# Mutations at the interface of a nanobody and a response regulatory domain

The starting design was a nanobody (VHH) modelled against a response regulatory domain-containing protein, of which the sequence shown may be a single domain.

Target: MSTGNAATLTGSRLPLKVLLIEDSAVIRESLSEALGSTGMLEVTGVAETADDAVRTLENDSFDAVIVDIQLRRGSGMDVLSYLHSKGMLEKLMAIVLTNYALATYRKRCQQLGVQHFFDKSLEFDRVIEVLDEFATGRQA

Starting nanobody: EVQLVESGGGLVQPGRSLTLSCAASGFTGTFLNMGWYRQAPGKQRELVAAINDVNTYNADSVKGRFTISRDNAKNSIYLQMNSLRPEDTALYYCAAWLNFLSGRYWGQGTQVTVSS

Residues were numbered sequentially along each chain, not by an antibody scheme. All structures and binding outcomes were computed predictions, and experiments might show otherwise.

The nanobody sat over the target loop K120 to L122 and the helix following it. Binder N33 in CDR1, with N52 and Y57 in CDR2, gathered around target L122. N52 also hydrogen-bonded to target D119, Y57 extended across target E123 and R126, and binder V54 rested on target L102. In CDR3, W97 hydrogen-bonded to the backbone of target S121, F100 lay against target I27, K120 and F124, and L101 met target V26. Each variant was made from, and compared with, the best design so far, termed the reference.

1. The predicted affinity of the N55I+F100T variant sank far below that of the reference. Binder N55 had only grazed target A101, R106, D119 and L122, whereas F100 had covered a largely hydrophobic patch. The variant had no reliable pose, and the loss could not be assigned to either mutation.

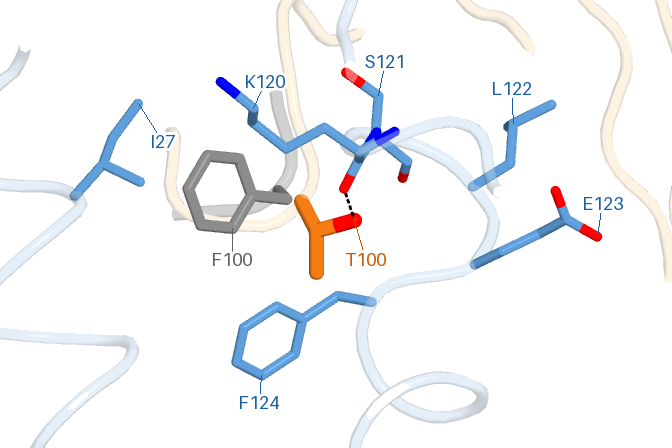
F100T beside target I27 and K120 to F124, with the old side chain gray, the new one orange and target residues blue. Only one of the repeated predictions is pictured each time, with dashes for its possible hydrogen bonds; the text follows the consensus of the predictions, so the two can differ.

2. For binding to the target, A50V was predicted to be detrimental. Binder A50, in CDR2, had lightly touched target L122, and the variant could not be placed with confidence. There may have been too little room for a branched side chain.

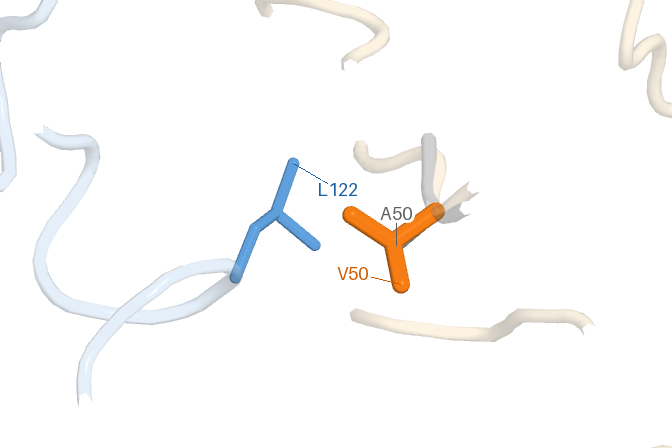
A50V beside target L122.

3. N33A+N55G gave what was expected to be a far poorer binder than the reference. The pair removed the amide resting on target L122 and the one near target D119, and glycine may also have loosened CDR2. No dependable pose emerged, and the two effects could not be separated.

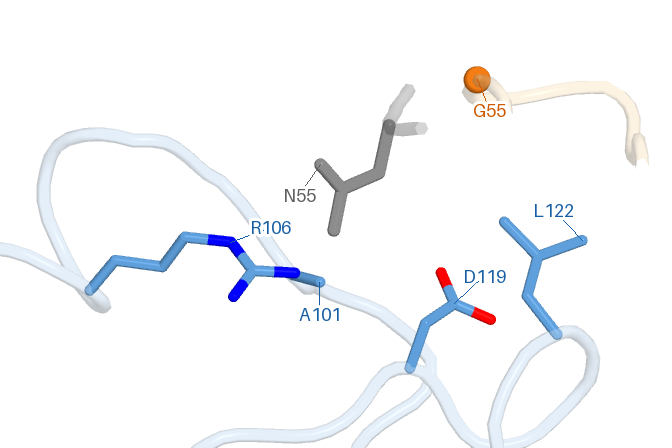
N55G with target A101, R106, D119 and L122.

4. The modelled affinity of the N55S variant rose above that of the reference. Where asparagine had made only glancing contacts, serine formed a hydrogen bond to target D119. The shorter side chain probably placed its hydroxyl at a suitable distance from the carboxylate. N55S was carried forward.

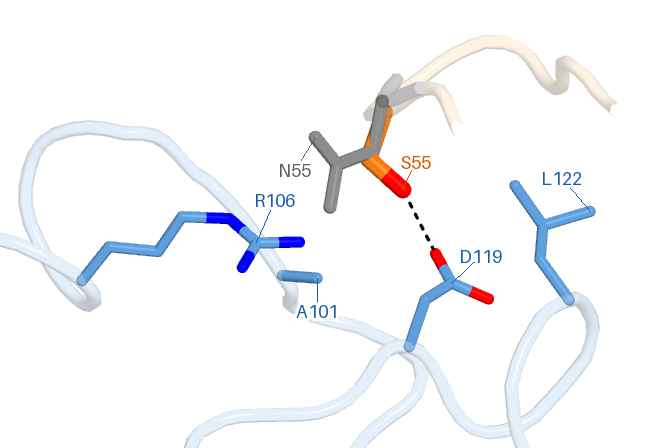
N55S with target A101, R106, D119 and L122.

5. As far as computed binding went, S55V+W97L was severely detrimental, and the arrangement of the complex became uncertain. The binder lost both the hydroxyl bonded to target D119 and the indole bonded to the backbone of target S121. Aliphatic side chains could replace neither bond, so either mutation might have been responsible.

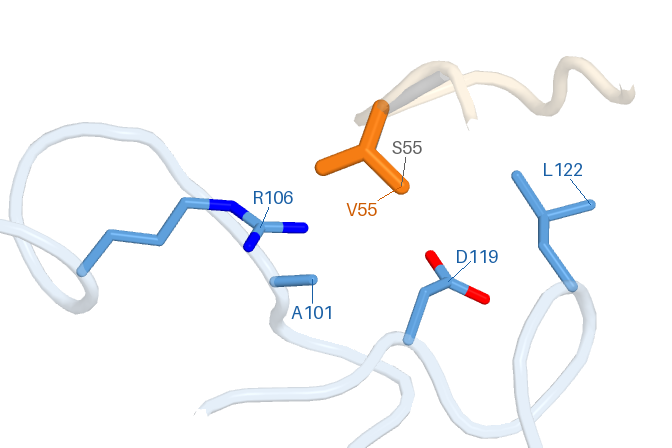
S55V laid onto the earlier design's pose, with target A101, R106, D119 and L122.

6. With N33S+F100S, the nanobody was predicted to bind far more poorly than the reference. Small polar side chains replaced the asparagine on target L122 and the ring on target I27, K120 and F124. No convincing pose remained, and this pair alone did not show which loss mattered.

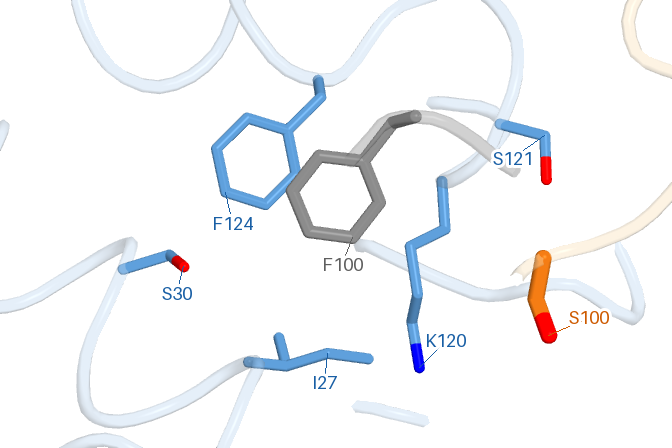
F100S laid onto the earlier design's pose, with target I27, S30, K120, S121 and F124.

7. The predicted affinity of the F100S variant stayed about level with that of the reference, which was retained. Serine kept contact with target F124 but lost I27 and K120, while binder L101 picked up target I27, perhaps in compensation. This tolerance implicated N33S in variant 6, at least alongside F100S, and cast suspicion on N55I in variant 1.

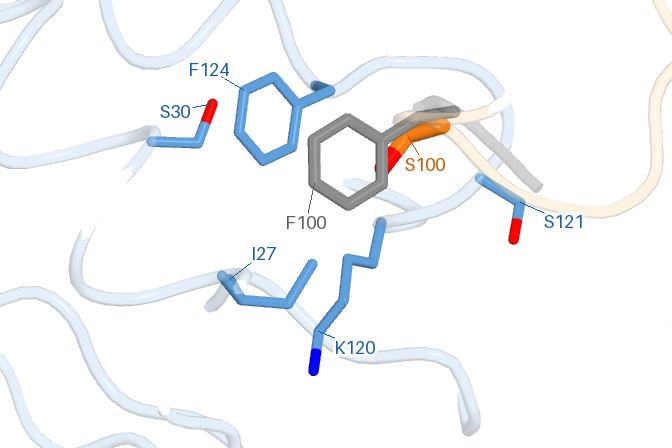
F100S with target I27, S30, K120, S121 and F124.

8. In terms of modelled binding, F100W was beneficial. Tryptophan gave up target I27 and K120, lay across S121, L122, F124 and D125, and hydrogen-bonded to D125. Binder L101 meanwhile shifted from target V26 to I27, S30 and F124. Since serine had matched phenylalanine, the gain probably reflected the indole's particular fit and this rearrangement more than bulk alone. F100W joined N55S in the reference.

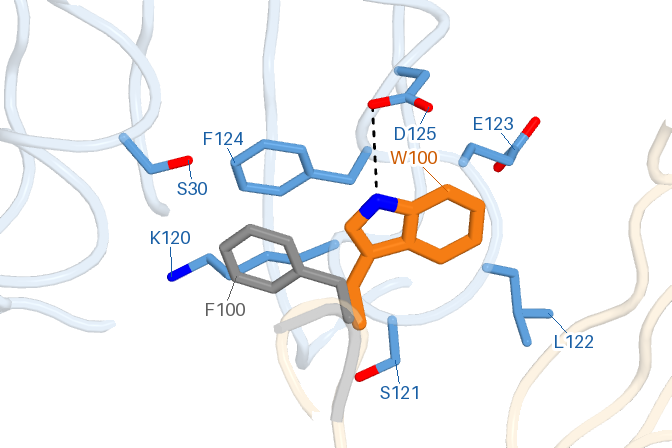
F100W with target S30 and K120 to D125.

9. Y57A left the binder on a par with the reference in the predictions, and was not adopted. Alanine still touched target L122 and E123 but no longer reached R126, suggesting that the tyrosine ring had contributed little overall.

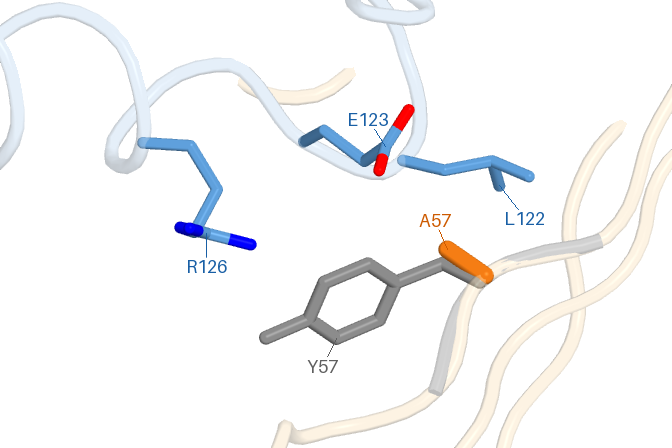
Y57A with target L122, E123 and R126.

10. The computed affinity of the Y57D variant fell far below that of the reference. Tyrosine had lain on target L122, E123 and R126, whereas aspartate yielded no trustworthy pose. Because the ring had been dispensable, the likelier cause was a negative charge placed near target E123 and D125, which R126 apparently did not offset.

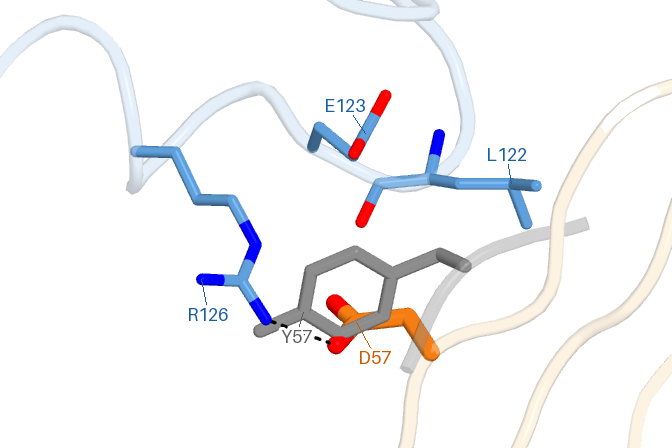
Y57D with target L122, E123 and R126.

11. For predicted binding, V54R was essentially neutral, and the reference stood. Arginine exchanged valine's contact with target L102 for a salt bridge to target D119, and lay against target N99, hydrogen-bonding to its side chain and backbone. These contacts did not explain the lack of gain, although the cost of desolvating and ordering arginine may have cancelled their benefit.

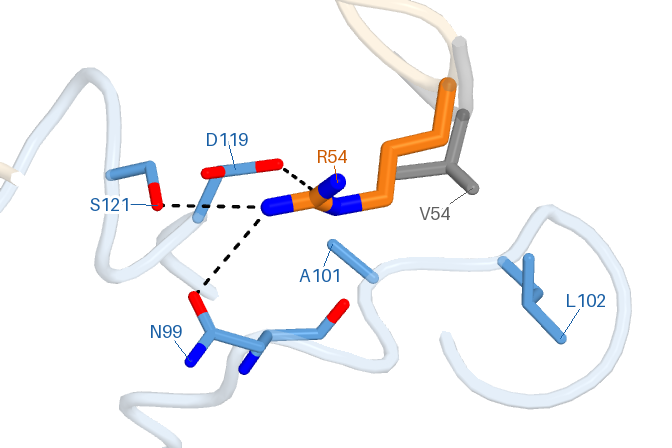
V54R with target N99, A101, L102, D119 and S121.

12. S55I produced a binder expected to be far weaker than the reference. It removed the hydroxyl bonded to target D119 and left no well-defined pose. Asparagine had been accommodated without that bond, so a bulky, branched hydrophobe beside the carboxylate was probably harmful in itself. The same effect could have contributed in variants 1 and 5.

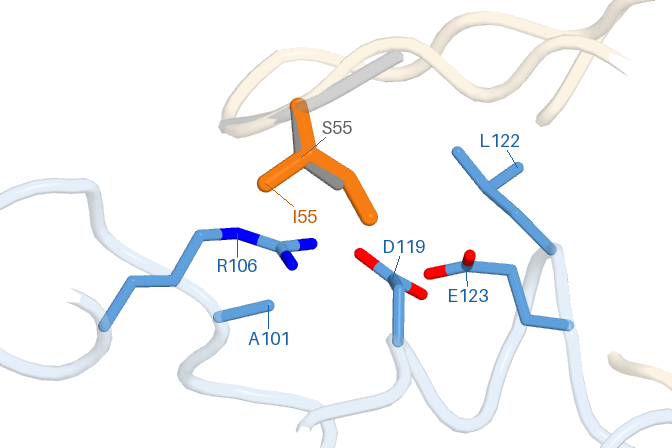
S55I laid onto the earlier design's pose, with target A101, R106, D119, L122 and E123.

13. The modelled affinity of the A50Y+W100L variant dropped far below that of the reference, in which binder A50 had settled against target L122 and W100 had spanned target S121, L122, F124 and D125. The variant could not be reliably positioned. Crowding by tyrosine would agree with the A50V result, but loss of the indole could also have mattered.

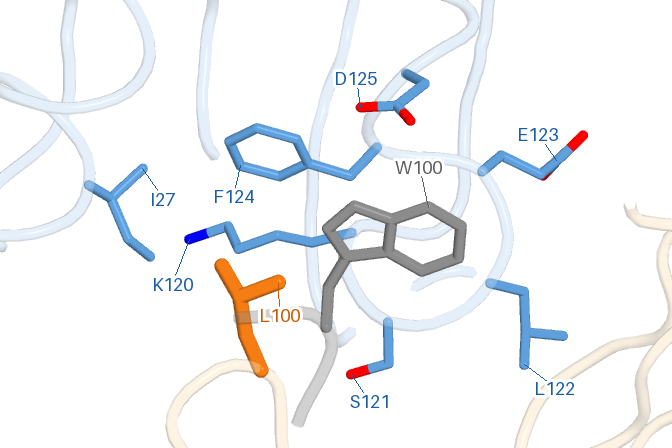
W100L laid onto the earlier design's pose, with target I27 and K120 to D125.

14. As far as binding the target went, Y57R+N58Y was predicted to be beneficial. Binder R57 kept tyrosine's contacts with target L122, E123 and R126, and added a hydrogen bond to the L122 backbone and a salt bridge to D125. Binder W100 lost its own hydrogen bond to that aspartate. Elsewhere, binder V54 reached target A101, while binder S55 packed against target D119 and gained a hydrogen bond to target R106. Binder position 58 made no persistent target contact before or after. Arginine's charge was thus the more plausible source of the gain, though neither mutation was tested alone. Both were carried forward.

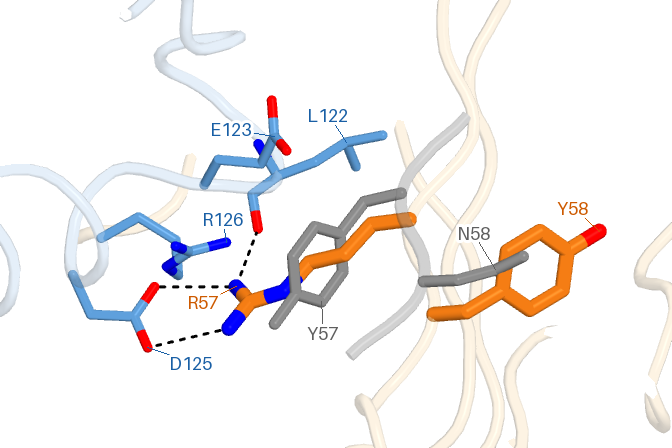
Y57R+N58Y with target L122, E123, D125 and R126.

15. W97L made the nanobody a far poorer predicted binder than the reference, with no credible pose. The leucine side chain could not donate a hydrogen bond to the backbone of target S121, and the indole may also have supported the shape of CDR3. This suggested that W97L had contributed to the decline in variant 5.

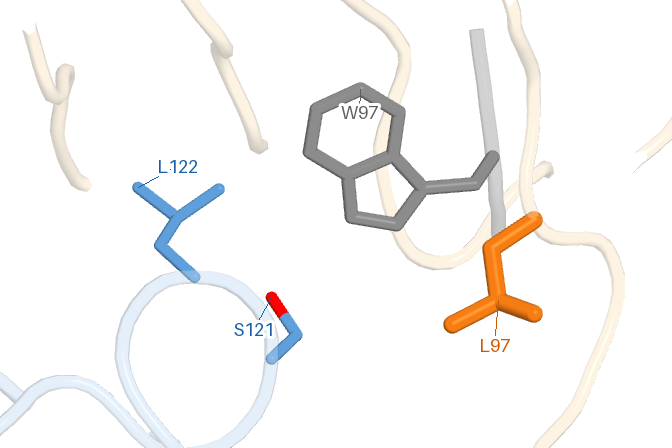
W97L with target S121 and L122.

The best design overall was variant 14, carrying N55S+Y57R+N58Y+F100W. It was predicted to bind far better than the starting nanobody, although its interface was modelled with only moderate confidence.

Final nanobody: EVQLVESGGGLVQPGRSLTLSCAASGFTGTFLNMGWYRQAPGKQRELVAAINDVSTRYADSVKGRFTISRDNAKNSIYLQMNSLRPEDTALYYCAAWLNWLSGRYWGQGTQVTVSS

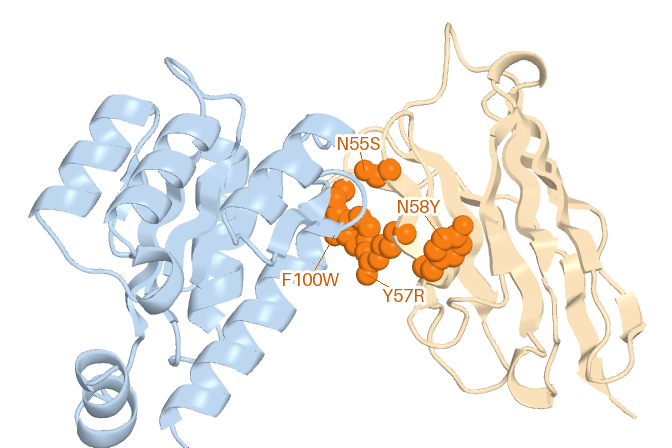
The whole final complex, with the target pale blue, the binder pale orange and the side chains that differ from the start as orange spheres.

Taken together, the predictions favored a binder that surrounded target L122 and supplied polar partners on either side of it. Binder N33, A50 and N52 lined the leucine, while N52 and a small hydroxyl side chain at position 55 engaged target D119. Tryptophan was preferred both at position 97, bonded to the target S121 backbone, and at position 100, which shared target F124 with the hydrophobic binder residue L101. Arginine at position 57, introduced with Y58, complemented target D125, whereas position 54 accepted valine or arginine about equally. The predictions argued against a negative charge at 57, a branched hydrophobe at 55, added bulk at 50, loss of the indole at 97 and, on less direct evidence, shortening of N33.